Questions at a Dirigent Protein Surface: Matching an Antibody Fv to a Mixed Site

What must an antibody offer a surface that is greasy in one place, charged in another and lined with exposed backbone in between? That is the problem posed by this dirigent protein from the BOP clade of grasses and their relatives. The binder is an antibody Fv, a VH and a VL domain. All structures and all changes in binding described here are computed, not measured.

Target, dirigent protein: MHDVLTGATPTAVQVLNGPGGHFGDTIVIDDVLTATASRSSSAVGRAMGQYIWASAGNPELLVSMEVVLTSGPYAGSSVTVVGRDDIGAPVRELSVVGGTGQFRMATGYVLWKTVSLDHPNAVLELDVYVNP

Starting binder, the first template: VH: DVQLQESGPSLVKPSQTLSLTCSVTGDSITSQFWSWIRKFPGNRLEYMGYVDADGDTRYNPSLKSRISITRDTSKNQYYLDLNSVTTEDTATYYCANHNGDYWGQGTLVTVSA VL: DIVLTQSPATLSVTPGNSVSLSCRASQSVGFYLHWYQQKSHESPRLLIKAAVSRVSGIPSRFSGSGSGTDFTLSINSVETEDFGMYFCQQIDSRPRTFGGGTKLEIK

Predicted starting complex, target first:
Amino acid sequence: MHDVLTGATPTAVQVLNGPGGHFGDTIVIDDVLTATASRSSSAVGRAMGQYIWASAGNPELLVSMEVVLTSGPYAGSSVTVVGRDDIGAPVRELSVVGGTGQFRMATGYVLWKTVSLDHPNAVLELDVYVNP
Amino acid sequence: DVQLQESGPSLVKPSQTLSLTCSVTGDSITSQFWSWIRKFPGNRLEYMGYVDADGDTRYNPSLKSRISITRDTSKNQYYLDLNSVTTEDTATYYCANHNGDYWGQGTLVTVSA
Amino acid sequence: DIVLTQSPATLSVTPGNSVSLSCRASQSVGFYLHWYQQKSHESPRLLIKAAVSRVSGIPSRFSGSGSGTDFTLSINSVETEDFGMYFCQQIDSRPRTFGGGTKLEIK
Repeated sequence: MHDVLTGATPTAVQVLNGPGGHFGDTIVIDDVLTATASRSSSAVGRAMGQYIWASAGNPELLVSMEVVLTSGPYAGSSVTVVGRDDIGAPVRELSVVGGTGQFRMATGYVLWKTVSLDHPNAVLELDVYVNP
Repeated sequence: DVQLQESGPSLVKPSQTLSLTCSVTGDSITSQFWSWIRKFPGNRLEYMGYVDADGDTRYNPSLKSRISITRDTSKNQYYLDLNSVTTEDTATYYCANHNGDYWGQGTLVTVSA
Repeated sequence: DIVLTQSPATLSVTPGNSVSLSCRASQSVGFYLHWYQQKSHESPRLLIKAAVSRVSGIPSRFSGSGSGTDFTLSINSVETEDFGMYFCQQIDSRPRTFGGGTKLEIK
């Protein structure tokens, strides 16, 4: 997952500024998912949604996104992912709260890690576990 | 587990190129970003630069014309070349992942005539 | 470049006592500050990520606080194994920079 706020073709844009520091800042995303951390590896999906700086005293985000597969046997299907992202933790767990297509009524979880943070840009690894 | 190990010469003459290798085990070097950091005598740390998962690099501007970071994905290694060294480049050189979770043991490189 | 100023340069402490180490940035870095420990002849060890988040396996006596320009590493009930160098690092802006370090000595 490649979250890019800078340059000519950003995948993320800040749409709200919080009242002070980061708290309340809201970023809308349309991030590409690739098979590896390489930007040139095969595109496997997209993550569309938002993240909100939702803690005044800690670096914690609330993430709400649809993970849509664009290749493979499940192309066109999606899962809905919501959860708390403590950006200081090595691995963050988010919930799969539903899905579409072949993932209709799905439950599960996502384990998500920061591969690189080159602020404001990030590369993130998602391990998605879905109960059929 | 991810492990990093620096290798290369411990002594380099002024005006030559300092060349170091970092060998990575336990993960593919294409799965993360990889850095070089050095520690001068007197405990000053300097972030030198990194190579990303695509092989693209970002360098500390203080080193920009002298530094090159490259990799060989088939050997799971990445490299530091520092050109035109002086005695001021004497330091302990570390390889590390970009997140700072994994560091090599460090290798002391002395630049001396 | 963002300058990180660590104080004090040297801190002598009797084991069992608590200490606080300061790191101040020349401009705001938000939460994008790490703390490292480096003992003699060892590689740096990441203690605290994102100003406040203790790394797995780091004893609970270590804690980080602060944001923006002023950051503190606190060690409650210092143990003899804690002596060595402590560095802050900002990762907000290129190039990433380190503080000058604080030497923690057992008195």

Residues are numbered sequentially along each chain. In the starting model, VH Asp52, Asp54 and Asp56 face target Arg39, while VL Arg94 faces target Asp118. Between these charges, VH Phe33 lies on target Ser116 and Val123, VH Asn99 bonds to strand backbone, and VL Phe31 and Tyr32 cover loop residues and Leu117. Each variant below changes the current template, which is replaced only when a variant outperforms it.

What happens if VH S31R, VH H98N and VL F31H are combined? VH Ser31, in CDR-H1, only grazes target Ala37 and Val115. VH His98, in CDR-H3, hydrogen-bonds to Ser116, and VL Phe31, in CDR-L1, covers Gly57, Asn58 and Pro59.
Prediction: deleterious, so the template stays. The model finds no reliable placement for the new side chains. One plausible factor is that His is more polar than Phe, a poorer match for Pro59.

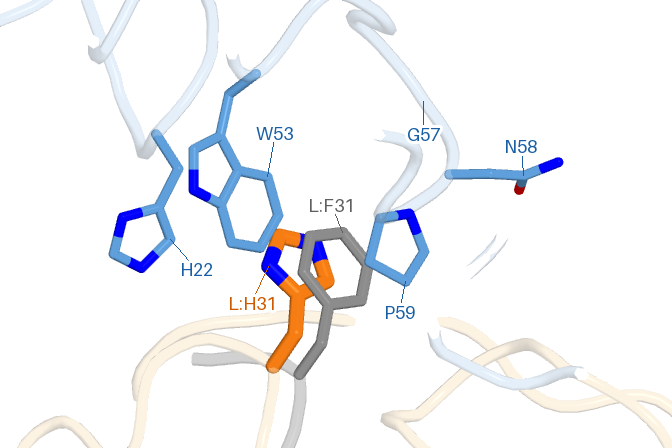
VL F31H near target His22, Trp53, Gly57, Asn58 and Pro59, with the old side chain gray, the new one orange and the target blue. Here and below, any dashes link polar atoms that lie close in one sampled model; only those that persist from model to model count as bonds in the text.

Can three replacements in VL, G30L, Y32H and I91Y, improve the light-chain side? Gly30 has slight contact with target His22, Tyr32 rests on Ile87, Leu117 and His119, and Ile91, in CDR-L3, makes light contact with the last two.
Prediction: strongly deleterious; the template is kept. No dependable pose emerges. Exchanging Tyr32 for a smaller, more polar ring may cost nonpolar contact, though the three effects cannot be separated.

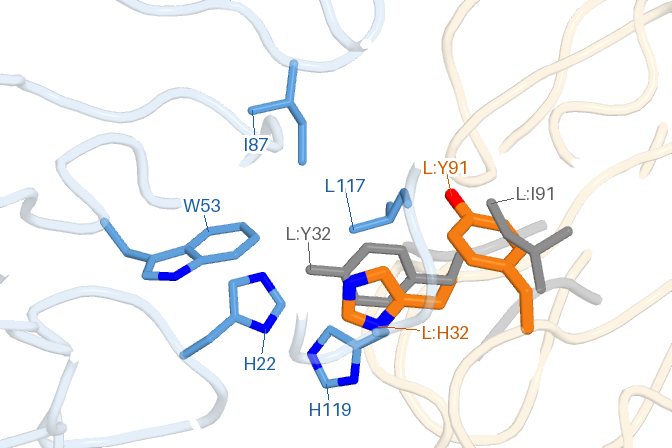
VL Y32H and I91Y near target His22, Trp53, Ile87, Leu117 and His119.

What if the same loops receive VL G30E, Y32F and D92F? Tyr32 and Gly30 have the contacts just described, and Asp92, in CDR-L3, lightly touches target His119.
Prediction: neutral, and the template does not change. Glu30 now hydrogen-bonds to His22, Phe32 keeps Leu117 and His119 but not Ile87, and Phe92 lies on His119. Phe32 is still aromatic, which may be why this variant holds its ground.

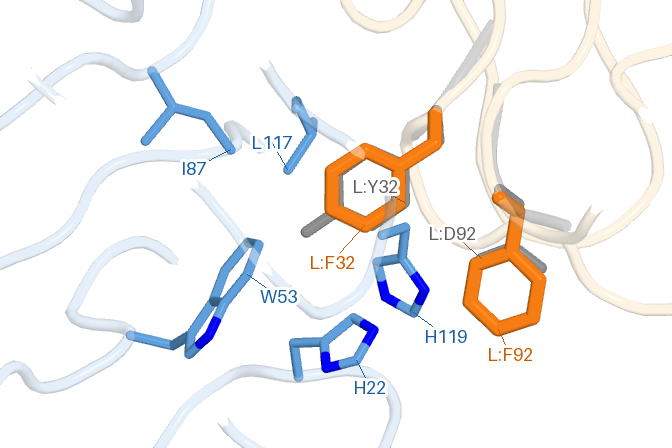
VL Y32F and D92F near target His22, Trp53, Ile87, Leu117 and His119.

Does a negative charge at VH 31 suit the site, in a variant with VH S31E, VL G30F and VL I91K? All three original residues make only weak contacts: Ser31 with Ala37 and Val115, Gly30 with His22, Ile91 with Leu117 and His119.
Prediction: deleterious, leaving the template as it was. The new side chains have no trustworthy placement. Charged Glu and Lys would sit near nonpolar Val115 and Leu117, a likely mismatch.

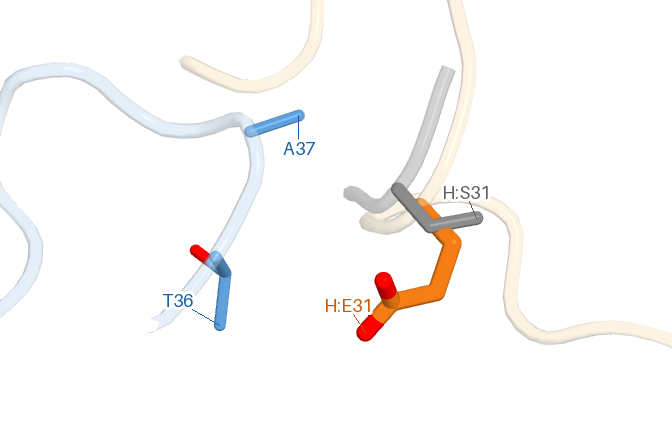
VH S31E near target Thr36 and Ala37.

Could VL take Y32R, I91F and R94K together? Tyr32 covers Ile87, Leu117 and His119, Ile91 lightly meets the latter two, and Arg94 forms a salt bridge with target Asp118.
Prediction: this variant underperforms the template in silico, and is dropped. Its contacts are unresolved. Lys94 keeps the positive charge, so the loss may owe more to placing a charged Arg32 where an aromatic ring met nonpolar residues.

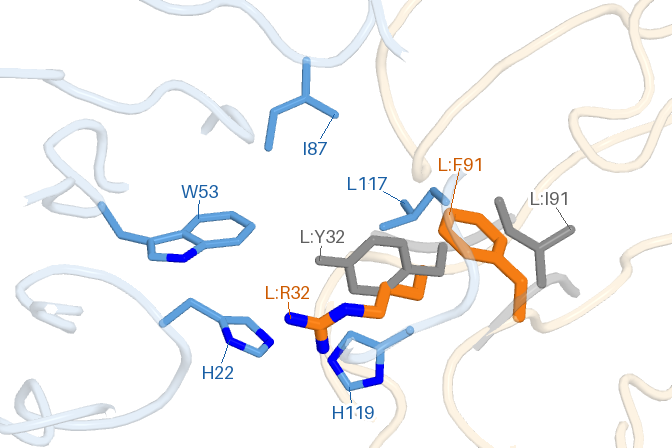
VL Y32R and I91F near target His22, Trp53, Ile87, Leu117 and His119.

Can smaller polar residues serve in CDR-H3, through VH H98T and N99S? His98 bonds to and rests on Ser116, while the Asn99 side chain hydrogen-bonds to the backbone of Thr114 and Val115.
Prediction: deleterious; the template carries on. The model offers no firm pose for either residue. Both replacements are smaller, and may reach the strand less well.

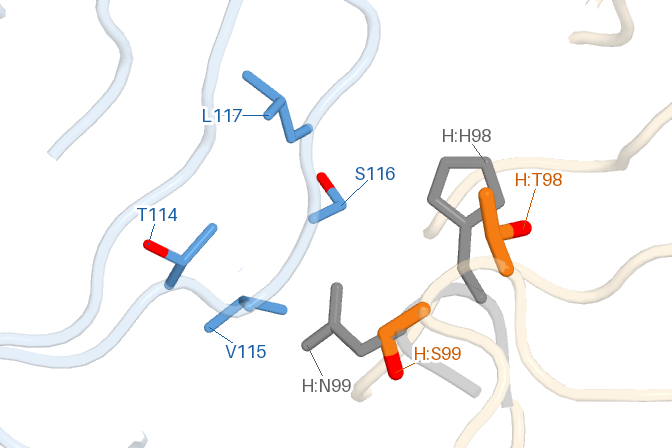
VH H98T and N99S near target Thr114, Val115, Ser116 and Leu117.

What do VL F31Y and A50V do at the target's loops? Phe31 covers Gly57, Asn58 and Pro59; Ala50, in CDR-L2, just meets Pro59 and Gly88.
Prediction: beneficial, so this variant becomes the template. Tyr31 now reaches His22 and Trp53 as well as Asn58 and Pro59, and Val50 lies on Pro59 and Ile87. The added nonpolar surface probably helps, even though the three VH Asp salt bridges with Arg39 disappear from the model.

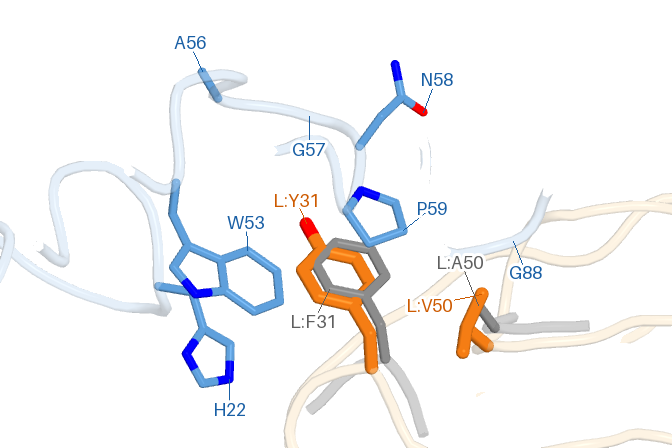
VL F31Y and A50V near target His22, Trp53, Ala56, Gly57, Asn58, Pro59 and Gly88.

Starting from that new template, can VH S31F and VL Y32I supply more grease? Ser31 still makes only slight contact with Ala37 and Val115, and Tyr32 now covers Trp53, Leu117 and His119.
Prediction: strongly deleterious, and the template stands. No convincing pose is found. Ile32 is nonpolar but lacks an aromatic ring, which may matter beside Trp53 and His119.

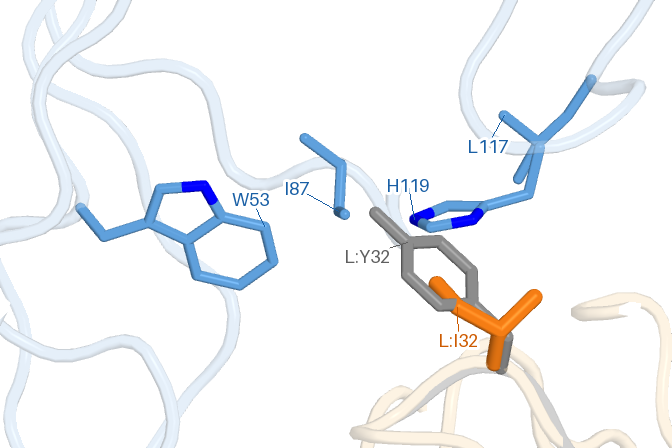
VL Y32I near target Trp53, Ile87, Leu117 and His119.

What follows from VH D54E with N99F? Asp54, in CDR-H2, hydrogen-bonds to Ser38, Ser40 and the backbone of Arg39 and Ser40. Asn99 bonds to the backbone of Thr114 and Val115.
Prediction: far worse than the template, which remains. The new contacts are undefined. Phe has no polar side-chain group to replace Asn99's hydrogen bonds, while Glu54 keeps its charge on a longer chain; the pair's shares in the loss are unknown.

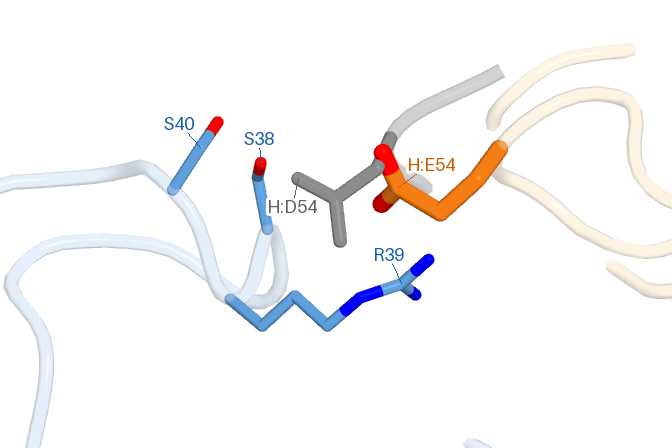
VH D54E near target Ser38, Arg39 and Ser40.

Would VH Y50I and H98R work around target Asp118? Tyr50, in CDR-H2, hydrogen-bonds to Asp118 and lies against it; His98 makes faint contact with Ser116, Leu117 and Asp118.
Prediction: strongly deleterious, with no change of template. The model gives no settled pose. Ile cannot form Tyr50's hydrogen bond, but an added Arg might have been expected to suit Asp118, so charge alone does not account for the result.

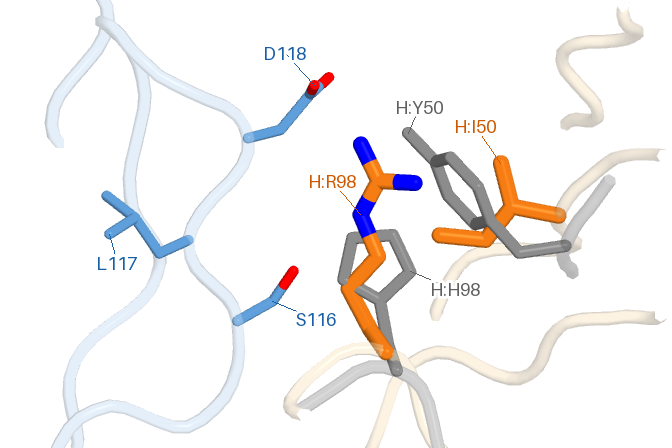
VH Y50I and H98R near target Ser116, Leu117 and Asp118.

Does a ring at VH 99 help, in a variant with VH S31E, VH N99H and VL G30K? Asn99 bonds to the backbone of Thr114 and Val115, while Ser31 and Gly30 have only marginal contacts, with Ala37 and Val115 and with His22.
Prediction: deleterious; the template is retained. Yet His99 keeps both backbone bonds and adds packing, Lys30 lies on His22, and the Arg39 salt bridges return. Asp54 does lose its bonds to Ser40, but the contacts do not clearly explain the result.

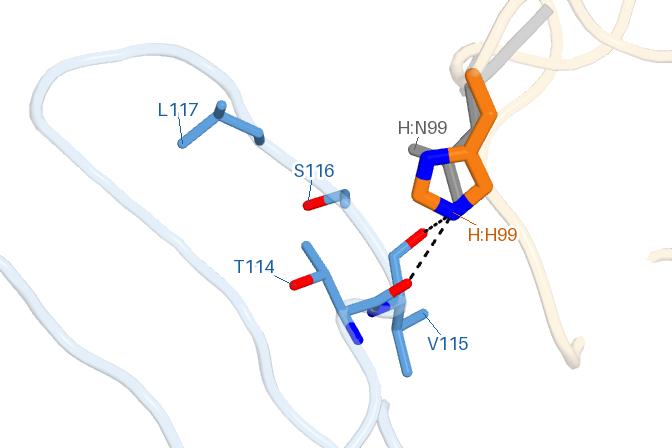
VH N99H near target Thr114, Val115, Ser116 and Leu117.

How much depends on three VH residues changed at once, F33I, Y50I and D54G? Phe33, in CDR-H1, lies on Ser116 and Val123, Tyr50 engages Asp118, and Asp54 bonds to Ser38, Ser40 and nearby backbone.
Prediction: neutral, so the template is unchanged. Ile33 keeps only Ser116, and Ile50 and Gly54 have no lasting contact. VH Arg58 gains a salt bridge with Asp118 and His98 a hydrogen bond to it, which may offset the losses.

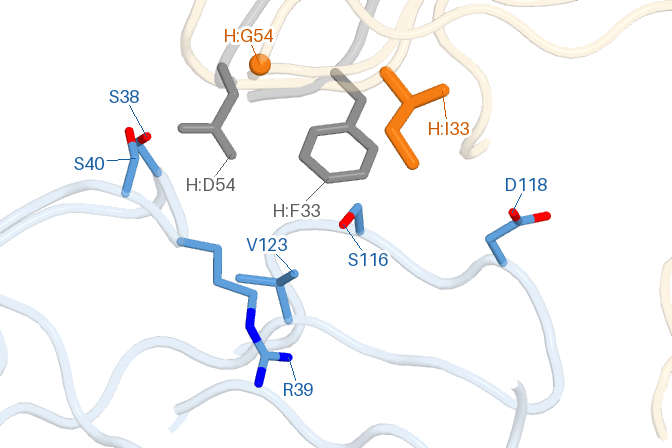
VH F33I and D54G near target Ser38, Arg39, Ser40, Ser116, Asp118 and Val123.

Is there room to extend two VL side chains, with V50I and D92E? Val50 rests on Pro59 and Ile87, and Asp92 hydrogen-bonds to His119 through both side chain and backbone.
Prediction: neutral, and the template is kept. Ile50 adds Gly88 to its contacts, Glu92 keeps one bond to His119, and the Arg39 salt bridges reappear. Both replacements preserve the original chemistry, consistent with little change.

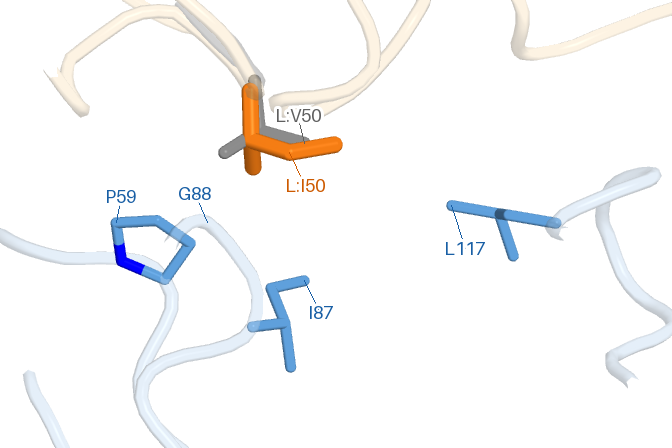
VL V50I near target Pro59, Ile87, Gly88 and Leu117.

What do VH S31Y, Q32R and A53S do together? Ser31 and Gln32, in CDR-H1, have slight contact with Val115, Ser31 also with Ala37; Ala53, in CDR-H2, lies on Ala37.
Prediction: beneficial, and this variant is the new template. Tyr31 covers Val115 and Glu125 and hydrogen-bonds to Glu125, Arg32 still makes only light contact, and Ser53 stays on Ala37. Tyr's mix of aromatic surface and a polar hydroxyl fits these neighbors, though the gain belongs to all three.

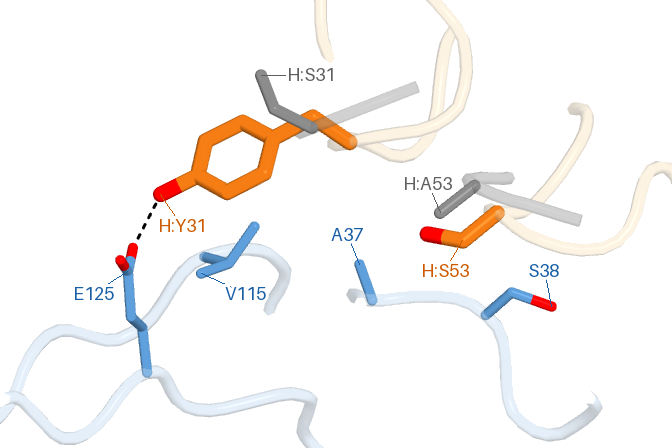
VH S31Y and A53S near target Ala37, Ser38, Val115 and Glu125.

Can this template spare two VL side chains, changed by Y32H and R94S? Tyr32 covers Trp53, Leu117 and His119 and bonds to His119; Arg94 forms a salt bridge with Asp118.
Prediction: strongly deleterious; the template holds. His32 keeps only His119, and Ser94 has no stable contact. Losing a positive charge opposite Asp118, along with aromatic surface, is a likely cause.

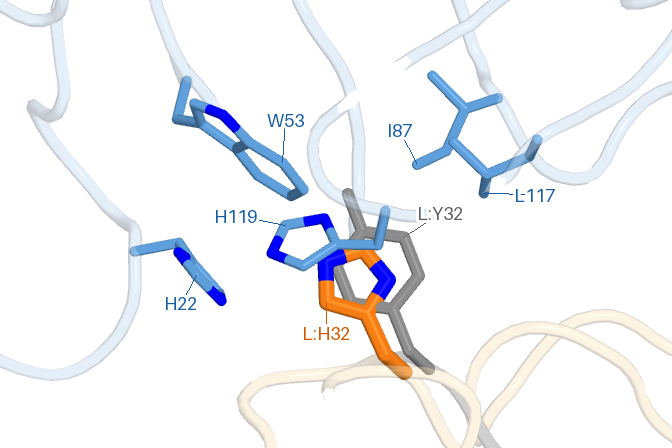
VL Y32H near target His22, Trp53, Ile87, Leu117 and His119.

What if VH Y31S and R32Q restore earlier residues, alongside VL V50A? Tyr31 engages Val115 and Glu125, Arg32 lightly meets Val115 and Ser116, and Val50 lies on Ile87.
Prediction: far worse in silico, so the template remains. Ser31 loses Glu125, Gln32 rests on Val115, and Ala50 makes only slight contacts. Less side-chain surface at positions 31 and 50 may explain the drop, without showing which matters more.

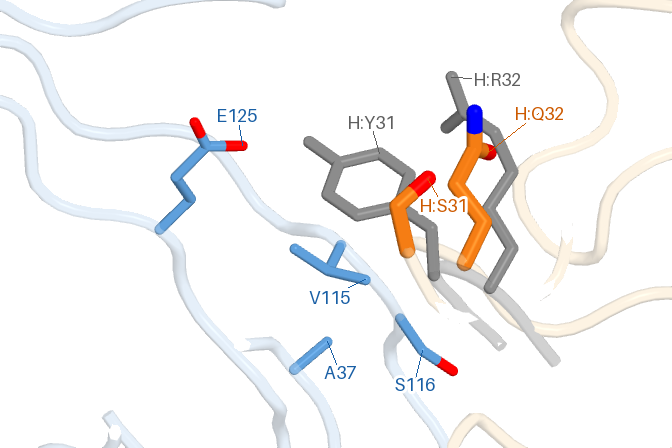
VH Y31S and R32Q near target Ala37, Val115, Ser116 and Glu125.

Can three Trp residues fit, through VH F33W, VL Y31W and VL Y32W? Phe33 touches Ser116, Asp118 and Val123, VL Tyr31 covers Trp53, Asn58 and Pro59, and VL Tyr32 meets Trp53, Leu117 and His119.
Prediction: beneficial; this variant outperforms the template and replaces it. VH Trp33 adds Leu117, VL Trp31 adds packing on Gly57, and VL Trp32 adds Ile87 while keeping its bond to His119. VL Arg96 also gains a salt bridge with Asp118. Larger aromatic surfaces probably help, but the three are not tested apart.

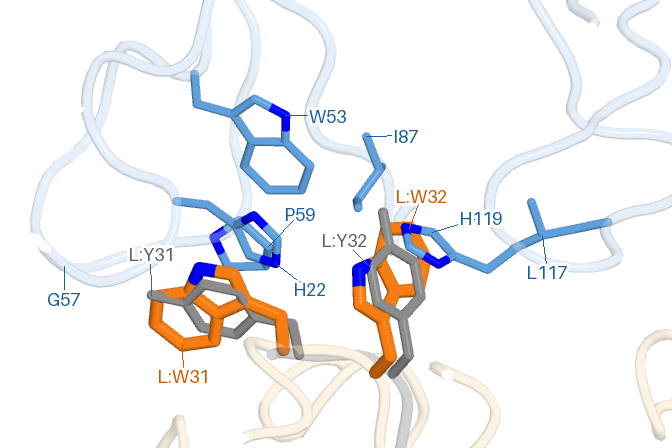
VL Y31W and Y32W near target His22, Trp53, Gly57, Pro59, Ile87, Leu117 and His119.

Which design is the overall best? It is this last template, carrying VH S31Y, Q32R, F33W and A53S with VL F31W, Y32W and A50V. It is predicted to be far better than the starting binder, and its modelled interface earns moderate confidence.

Final binder: VH: DVQLQESGPSLVKPSQTLSLTCSVTGDSITYRWWSWIRKFPGNRLEYMGYVDSDGDTRYNPSLKSRISITRDTSKNQYYLDLNSVTTEDTATYYCANHNGDYWGQGTLVTVSA VL: DIVLTQSPATLSVTPGNSVSLSCRASQSVGWWLHWYQQKSHESPRLLIKVAVSRVSGIPSRFSGSGSGTDFTLSINSVETEDFGMYFCQQIDSRPRTFGGGTKLEIK

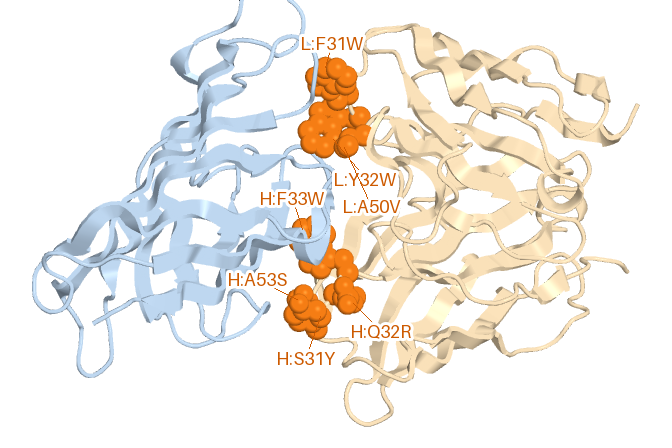
The whole final complex, with the target pale blue, the binder pale orange and the side chains that differ from the start as orange spheres.

What, then, does this target want from a binder? The predictions favor broad aromatic side chains at VL 31 and 32, over Trp53, Pro59, Ile87 and Leu117. At VL 32, Phe is tolerated, whereas His, Arg and Ile appear only in losing variants. VL 50 favors a modest branched side chain: Val or Ile, not Ala.

On VH, Tyr31 suits Val115 and Glu125, while Arg, Glu and Phe there all come in losing combinations. Trp33 is favored over the central strands, though Phe33 can become Ile in a neutral variant. Asn99 is best left alone, since Ser, Phe and His all accompany losses, as do Asn, Thr and Arg in place of His98.

For charge, the safest course is to keep VL Arg94 opposite Asp118. The VH Asp residues suit Arg39, but their salt bridges come and go without tracking the predicted ranking, and Tyr50 and Asp54 are replaced in one neutral variant. Because most replacements are tested in groups, these are preferences to test singly, not rules.